Mutational analysis of an antibody Fv designed against translation initiation factor 1A

The target was translation initiation factor 1A from Methanococcus maripaludis, with the sequence: MRGQQAPQQPTRVRTPRENENEVLGVIEQMLGASRVRVRCMDGKLRMGRIPGKLKRKIWVREDDVVIVTPWEVQSDEKCDVIWRYTKGQVDWLNRKGYLEFMR

The starting Fv, numbered sequentially along its heavy (H:) and light (L:) chains, was: VH: QVQLVQSGAEVKKPGSSVKVSCKASGYTFIFHGIHWVRQAPGQGLEWIGVIYLGDLETAYNQKFKGRATITADKSTSTAYMELSSLRSEDTAVYYCARGGSEGYDGEYGLDVWGQGTLVTVSS VL: QIQLTQSPSSLSASVGDRVTITCSASSSVNNMYWYQQKPGKAPKAWIYKTSNLQSGVPSRFSGSGSGTDYTLTISSLQPEDFATYYCQQLSDKPYTFGGGTKVEIK

Computed backbone of the complex, before any changes:
């Protein structure tokens, strides 16, 4: 039985904002030239790029969990990588069942 | 479009049980909890409980603990609320509603509501 | 558990009036959430996190407050605003609602 004291501001791990067309994914493969292959939660395999304004902030490796935004053109095939989760955040996502698509 | 569609109205005898379904569409089911709220005729809103769809963890208003059971089926994007040992005081419209993302109920409040299911308990 | 007291329980107002509804919590909450309900319809999400309007909510609506005292304000009441408004806290389970404020045409 959990205690009755609610946290005033719970620690949050960012999840995809669907109203902004964000999709959860995992880096399957580094493709060079700031390109990656991303296996996405919606079942699609996309080529991901890091937008120029984010290249200094986002460094990804194989098996990283990310948030992507599909492009308006070729949206099933291409996306921008906009967020990378830390190991602790991935643990949180896994514990809450958000990573079941990876299994 | 985000939508919650509930099962139809029910008429029940005292002492029986009712199970209301809530089918979600238009969004990723596991990103949001599903809350259950009821409204007796001419009365206000009363929170029953919530299920979080990633791990199926539940929480209940203590008033309903022992009588209410909230479940979900991820494969059909459907949540259920079962209320047992029905009394005439349980006559109400029962709503399901989508909670905030990331397991944070307070992010957007209960932002999408089902159409409601009237449960009438009479002898 | 946290009780929410809405005031007034009902009010009559004319089109164009400024209307203020209050919601008072028995202990401090992080934010307040507001819902609009018309007879025979499900509630609609209206204001989240105290002051943020849900999509499609007209700008004449606003919310404010902190701690235990929160308000919903309609700057210029319109015919479509006649409804019952409920506040809700999402800080501590059970997630209680206020008793509602019925806004009627004068």
């Amino acid at each position: 039985m959990r205690g009755q004291q609610a946290p005033q501001q719970p620690t949050r791990v960012r999840t995809p904002r669907e109203n902004e067309n964000e999709v959860l994914g995992v880096i399957e493969q580094m493709l060079g030239a700031s390109r990656v292959r991303v296996r996405c939660m919606d079942g699609k395999l996309r080529m991901g790029r890091i937008p120029g304004k984010l290249k200094r902030k986002i460094w990804v490796r194989e098996d990283d969990v990310v948030i992507v935004t599909p492009w308006e053109v070729q949206s099933d095939e291409k996306c921008d990588v906009i967020w990378r989760y830390t190991k602790g955040q991935v643990d949180w996502l896994n514990r809450k069942g958000y990573l079941e698509f990876m299994r | 479009q985000v939508q919650l569609v509930q099962s139809g109205a029910e008429v029940k005898k005292p002492g029986s049980s009712v199970k209301v379904s809530c089918k979600a569409s238009g969004y990723t089911f596991i990103f949001h909890g599903i809350h259950w709220v009821r409204q007796a005729p001419g009365q206000g809103l009363e929170w029953i409980g919530v299920i979080y769809l990633g791990d199926l963890e539940t929480a209940y208003n203590q008033k309903f603990k022992g009588r209410a059971t909230i479940t979900a089926d991820k494969s059909t994007s459907t949540a259920y609320m079962e209320l047992s040992s029905l009394r005439s005081e349980d006559t109400a419209v029962y709503y399901c509603a989508r909670g905030g993302s990331e397991g944070y109920d307070g992010e957007y409040g209960l932002d999408v509501w089902g159409q409601g299911t009237l449960v009438t308990v009479s002898s | 558990q946290i009780q929410l007291t809405q005031s007034p329980s009902s009010l009559s107002a004319s089109v164009g009036d400024r209307v203020t509804i209050t919601c008072s919590a028995s202990s401090s909450v992080n934010n307040m959430y507001w819902y609009q309900q018309k007879p025979g319809k499900a509630p609609k999400a209206w204001i989240y996190k105290t002051s943020n309007l849900q999509s499609g909510v007209p700008s004449r609506f606003s919310g404010s407050g902190s701690g235990t005292d929160y308000t919903l304000t309609i700057s210029s009441l319109q015919p479509e605003d006649f409804a019952t408004y409920y506040c809700q806290q999402l800080s501590d389970k059970p997630y209680t609602f206020g008793g509602g404020t019925k806004v009627e045409i004068k």

Every structure and outcome described here was computed, and none was measured.

The first design carried H:Phe31Leu in CDR-H1. The starting Fv had no reliable placement on the target, so no contacts could be assigned to the phenylalanine. Predicted binding was flat, remaining as poor as before. The smaller side chain did not settle the placement, and the starting Fv stayed as the template, the best design so far and the basis for further mutations.

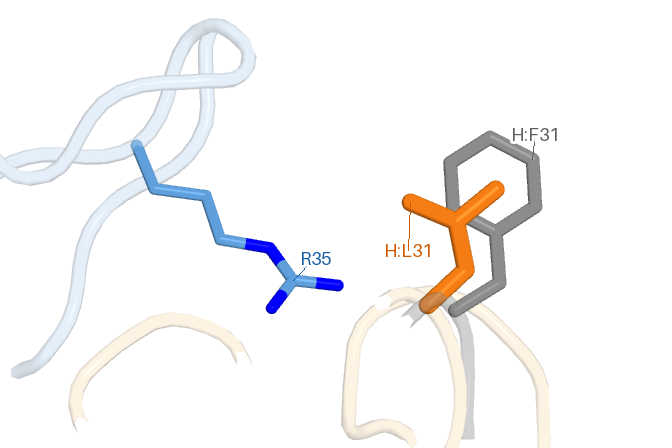
H:Phe31Leu near target Arg35, with the old binder overlaid on the new pose, the old side chain in gray, the new one in orange and target residues in blue. These views use one predicted model apiece and draw its polar contacts as dashes; some don't hold up in repeat predictions, and the text doesn't count them.

The next design combined H:Tyr27Asn in CDR-H1 with H:Glu102Tyr in CDR-H3, again replacing residues without assignable contacts. The pair yielded a binder predicted to grip the target far more firmly, and it became the template. In the defined pose that emerged, the backbone of H:Asn27 hydrogen-bonded to target Glu18, and H:Tyr102 lay against target Lys96. Contacts from two loops may have fixed the orientation, but this comparison could not divide the credit between the mutations.

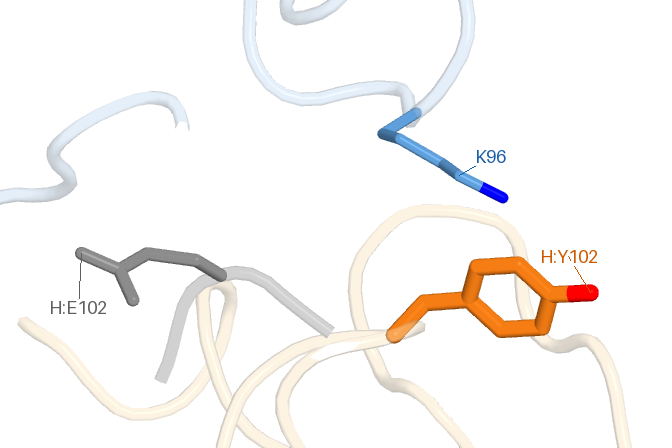
H:Glu102Tyr beside target Lys96, with the old binder overlaid on the new pose.

H:Phe31Tyr added a hydroxyl to a ring that now rested among target Thr15, Pro16, Leu24, Met41 and Tyr98. For predicted binding, the mutation was harmful, and it was discarded. The Fv could no longer be placed with confidence. This patch was largely nonpolar, and burying a hydroxyl there probably cost space or hydration without a compensating hydrogen bond.

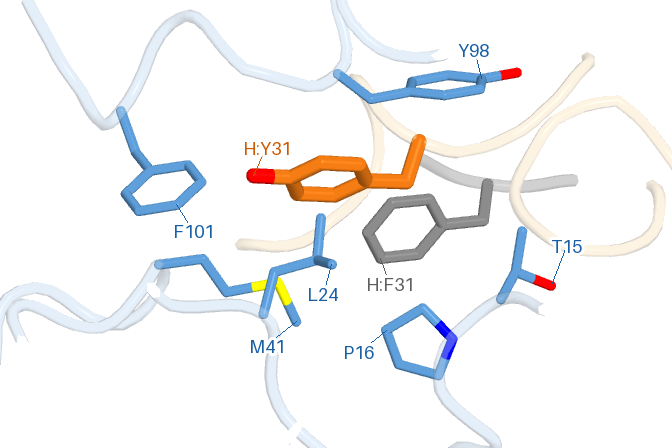
H:Phe31Tyr among target Thr15, Pro16, Leu24, Met41, Tyr98 and Phe101.

H:Ser101Tyr enlarged a CDR-H3 residue that only grazed target Arg12, Trp92 and Tyr98. The computed verdict was strongly detrimental, and the template was retained. No dependable pose remained. Light contact need not mean spare room, and the serine may have occupied a gap too narrow for an aromatic ring.

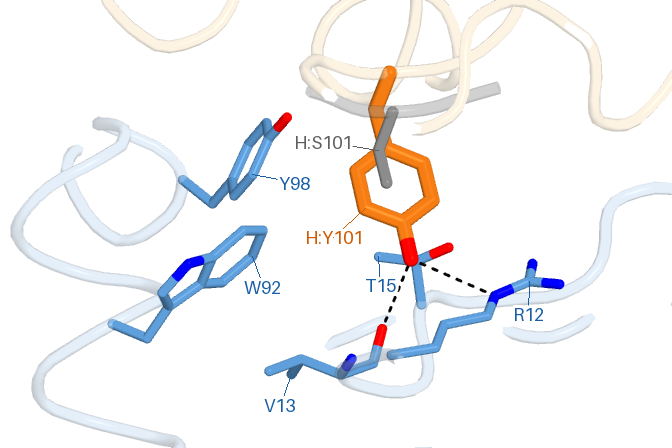
H:Ser101Tyr with target Arg12, Val13, Thr15, Trp92 and Tyr98.

H:Tyr104Asp replaced a CDR-H3 ring that leaned on target Arg12 and Trp92. What it produced was weaker predicted binding, so the tyrosine was kept. The aspartate found no consistent partner, and the pose shifted. H:Asn27 gained contact with target Asp42 and hydrogen bonds to the backbones of target Met41 and Asp42, but lost its bond to target Glu18, while H:Val2 and H:Thr28 left target Glu18 and Pro16, respectively. A short carboxylate apparently could not replace the broad surface that a ring offers to arginine and tryptophan.

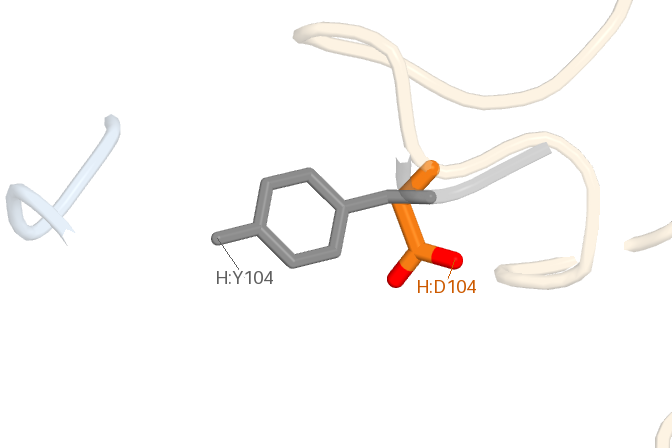
H:Tyr104Asp, with the old binder overlaid on the new pose and no target residue near enough to be drawn.

H:Asn27Tyr restored the starting residue at a position whose backbone bonded to target Glu18. Predicted binding went down, and the asparagine stayed. The tyrosine only brushed target Glu18 in a shifted pose. H:Thr28 traded its contact with target Pro16 and a hydrogen bond to target Glu18 for contact with target Met41. A new hydrogen bond from H:His32 to target Glu18 and a salt bridge from H:Glu57 to target Lys96 evidently did not compensate. The reversion indicated that H:Asn27 had contributed to the earlier gain, although H:Tyr102 without it sufficed for a defined pose.

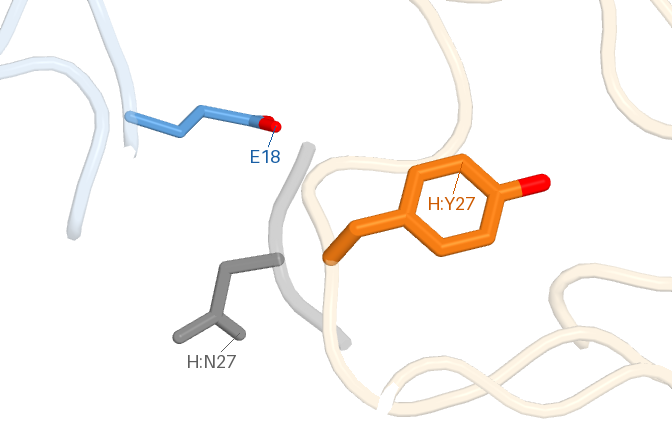
H:Asn27Tyr near target Glu18, with the old binder overlaid on the new pose.

H:Phe31Ile and H:Tyr102Asp together removed two rings, one from the patch around target Leu24 and Met41 and the other from target Lys96. The resulting binder was expected to hold the target far less firmly than the template and was set aside. Its placement was uncertain. A branched isoleucine might have fitted the patch poorly, but this design alone could not show which mutation was responsible.

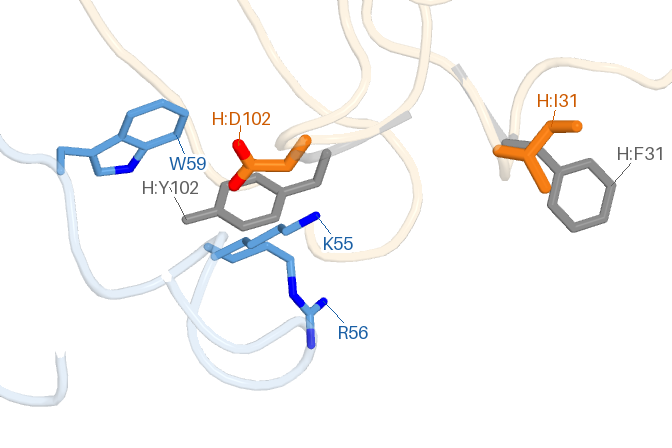
H:Phe31Ile and H:Tyr102Asp with target Lys55, Arg56 and Trp59, the old binder overlaid on the new pose.

H:Gly26Lys placed a positive charge at a CDR-H1 position in marginal contact with target Glu18. For modelled binding, this was harmful, and the glycine was retained. The lysine still scarcely reached the glutamate. H:Arg98 gained a salt bridge to it and L:Ser28 met target Gln4 and Gln5, but the backbones of H:Asn27 and H:Thr28 lost their hydrogen bonds to target Glu18, and H:Thr28 left target Pro16. Glycine may have permitted the loop shape that those bonds required.

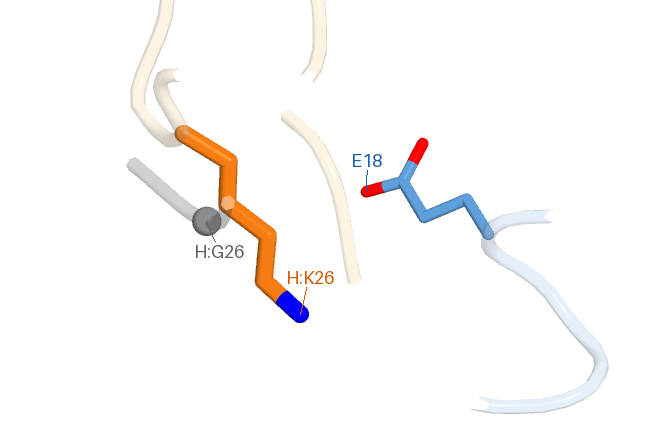
H:Gly26Lys near target Glu18.

H:Tyr102Asp was then made alone, replacing the ring that lay against target Lys96. The computed verdict was beneficial, and this design became the template. The aspartate kept contact with the lysine and added a salt bridge, while H:Asp55 lost its own bridge to that residue and H:Ser101 settled against target Trp92. A better-placed charge pair, or the closer fit beside it, probably explained the gain. The result also pointed to H:Phe31Ile as the damaging mutation in the earlier pair.

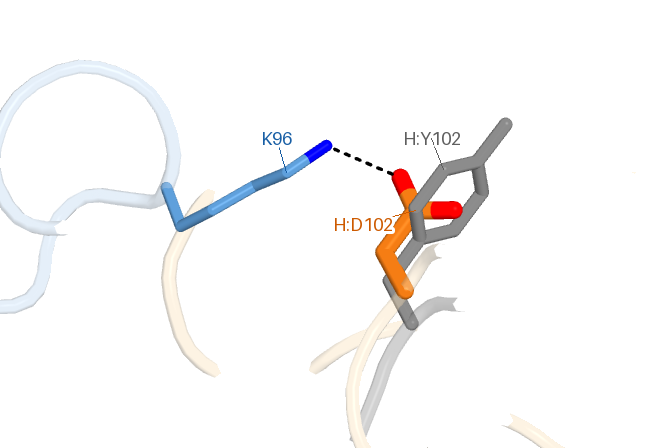
H:Tyr102Asp beside target Lys96.

H:Phe31Tyr was next paired with H:Tyr104Trp. The phenylalanine occupied its nonpolar patch, while H:Tyr104 rested on target Arg12 and Trp92 and hydrogen-bonded to the backbone of target Thr11. The pair produced much weaker predicted binding and was not kept. No trustworthy pose was obtained. H:Phe31Tyr had already been unfavorable alone, and tryptophan would lack the hydroxyl of H:Tyr104, but its own effect was not isolated.

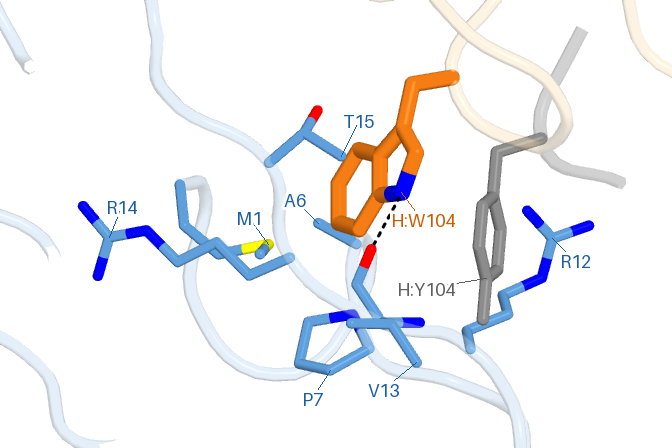
H:Tyr104Trp with target residues including Arg12, Val13, Arg14 and Thr15.

H:Gly54Trp and H:Asp55Trp altered neighboring residues in CDR-H2. The glycine lightly touched target Lys96, Gly97, Tyr98 and Glu100, and the aspartate lay against target Lys96, with a hydrogen bond between their backbones. Predicted binding fell sharply, leaving the template unchanged. The Fv lost its defined placement, plausibly because the added bulk kept the two backbones apart.

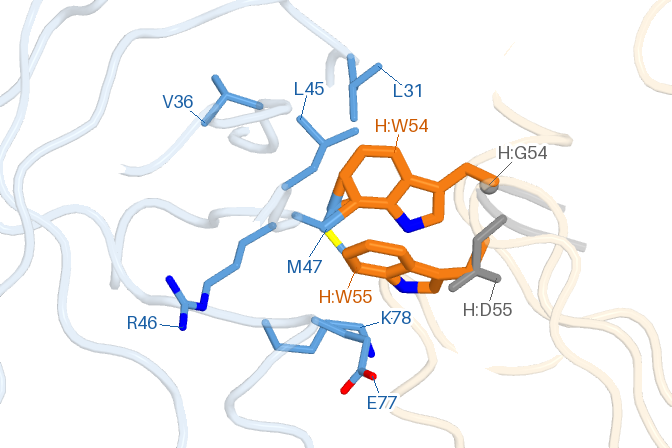
H:Gly54Trp and H:Asp55Trp with target residues including Leu45, Arg46 and Met47, the old binder overlaid on the new pose.

H:Ile30Tyr changed a CDR-H1 residue that sat against target Met41. It yielded a binder predicted to grip far less firmly, and the isoleucine was kept. Without a reliable pose, the new contacts could not be read. A compact aliphatic group may have suited the methionine, which also touched H:Phe31, better than a long ring with a polar tip.

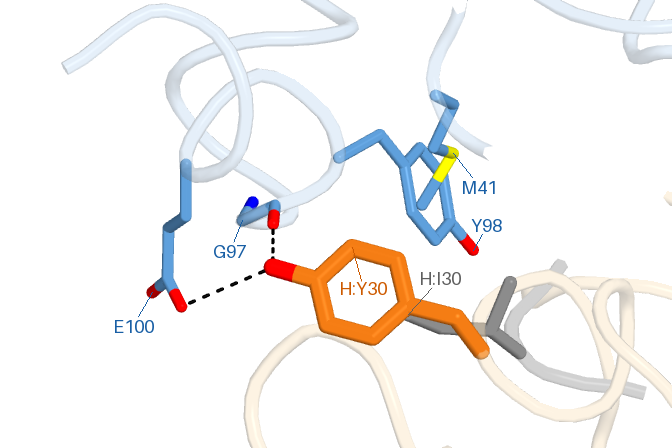
H:Ile30Tyr with target Met41, Gly97, Tyr98 and Glu100.

H:Gly54Val replaced only the glycine that skimmed target Lys96, Gly97, Tyr98 and Glu100. For predicted binding, it was very harmful, and it was dropped. The complex was again poorly defined, although H:Asp55 was intact. Even a modest branched side chain may have crowded the target or ruled out a backbone conformation open to glycine.

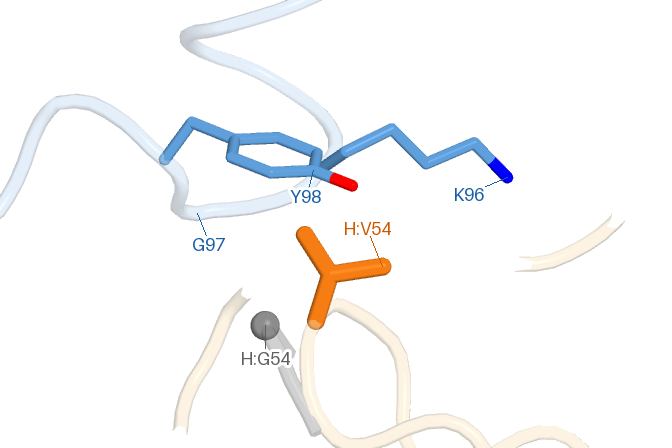
H:Gly54Val with target Lys96, Gly97 and Tyr98.

H:Asn27Tyr was repeated on the template containing H:Asp102, where the asparagine backbone still bonded to target Glu18. The computed verdict was strongly detrimental, and the template stood. This time no credible pose survived. The rigid ring seemed to suit this position poorly in both backgrounds, though the contacts did not explain the larger penalty here.

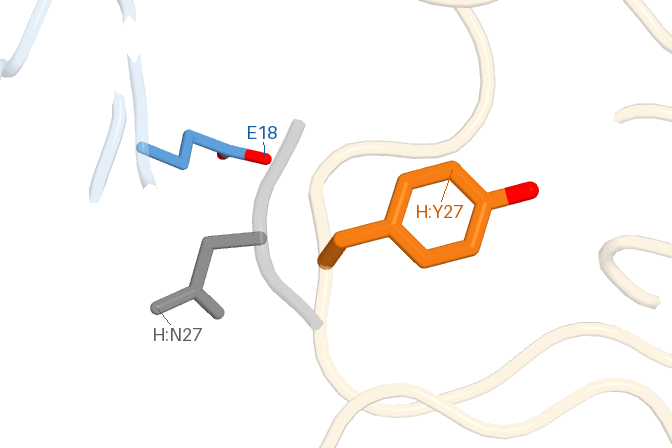
H:Asn27Tyr near target Glu18.

H:Asn27Arg exchanged the same asparagine, with its backbone bond to target Glu18, for a long, positively charged residue. What it produced was tighter predicted binding, and it was adopted into the template. The arginine preserved the backbone bond, hydrogen-bonded to target Asn21, lay along target Val23 and formed a salt bridge with target Asp42. Unlike tyrosine, its flexible chain could apparently reach new partners without disturbing the loop, outweighing any repulsion from nearby target Arg46.

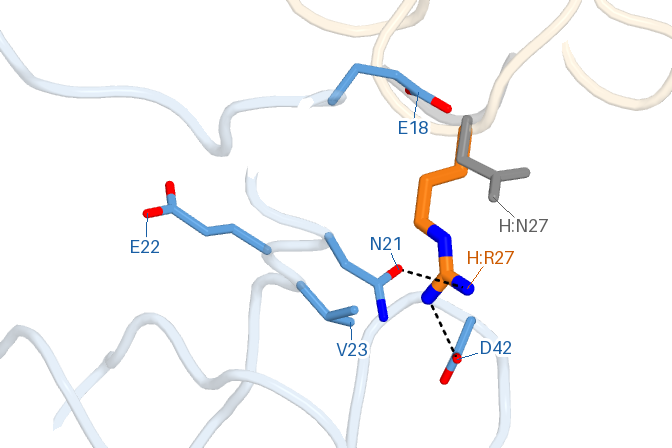
H:Asn27Arg with target Glu18, Asn21, Glu22, Val23 and Asp42.

H:Gly54Met introduced an unbranched side chain where the glycine grazed target Lys96, Gly97, Tyr98 and Glu100. Predicted binding dropped steeply, and the mutation was rejected. The Fv had no settled position on the target. Since flexible methionine fared as valine had, branching was an unlikely explanation, and the site probably depended on the small size or backbone freedom of glycine.

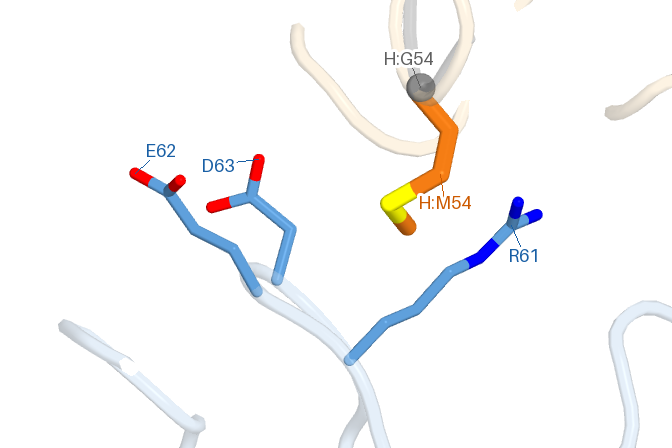
H:Gly54Met with target Arg61, Glu62 and Asp63, the old binder overlaid on the new pose.

The best design overall differed from the start by H:Tyr27Arg and H:Glu102Asp. It was predicted to bind far better than the starting Fv, with moderate confidence in the modelled interface. Its sequence was: VH: QVQLVQSGAEVKKPGSSVKVSCKASGRTFIFHGIHWVRQAPGQGLEWIGVIYLGDLETAYNQKFKGRATITADKSTSTAYMELSSLRSEDTAVYYCARGGSDGYDGEYGLDVWGQGTLVTVSS VL: QIQLTQSPSSLSASVGDRVTITCSASSSVNNMYWYQQKPGKAPKAWIYKTSNLQSGVPSRFSGSGSGTDYTLTISSLQPEDFATYYCQQLSDKPYTFGGGTKVEIK

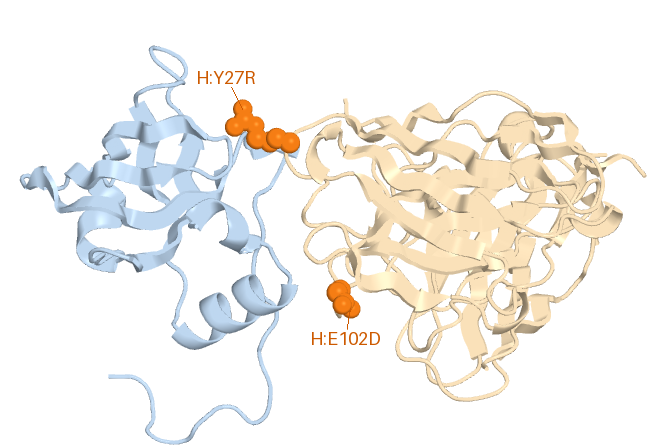
The whole final complex, with the target in pale blue, the binder in pale orange and the side chains that differ from the start as orange spheres.

Taken together, the predictions favored a nonpolar center flanked by complementary charges. In CDR-H1, they favored phenylalanine at H:31 for the patch formed by target Thr15, Pro16, Leu24, Met41 and Tyr98, with an aliphatic H:Ile30 beside it. Arginine at H:27 reached target Asp42, while its backbone and H:Thr28 held target Glu18. In CDR-H3, they favored aspartate at H:102 for target Lys96, provided H:27 was not tyrosine, along with a small H:Ser101 against target Trp92 and an aromatic H:Tyr104 against target Arg12 and Trp92. H:Asp55 bonded to the backbone of target Lys96. Salt bridges from H:Glu107 to target Arg12 and from framework H:Lys74 to target Glu100 also appeared, but were not probed by mutation.

The predictions disfavored tyrosine at H:27, H:30, H:31 and H:101, isoleucine at H:31, aspartate at H:104, lysine at H:26 and every replacement tried for H:Gly54. Small residues that only lightly touched this target were best left small.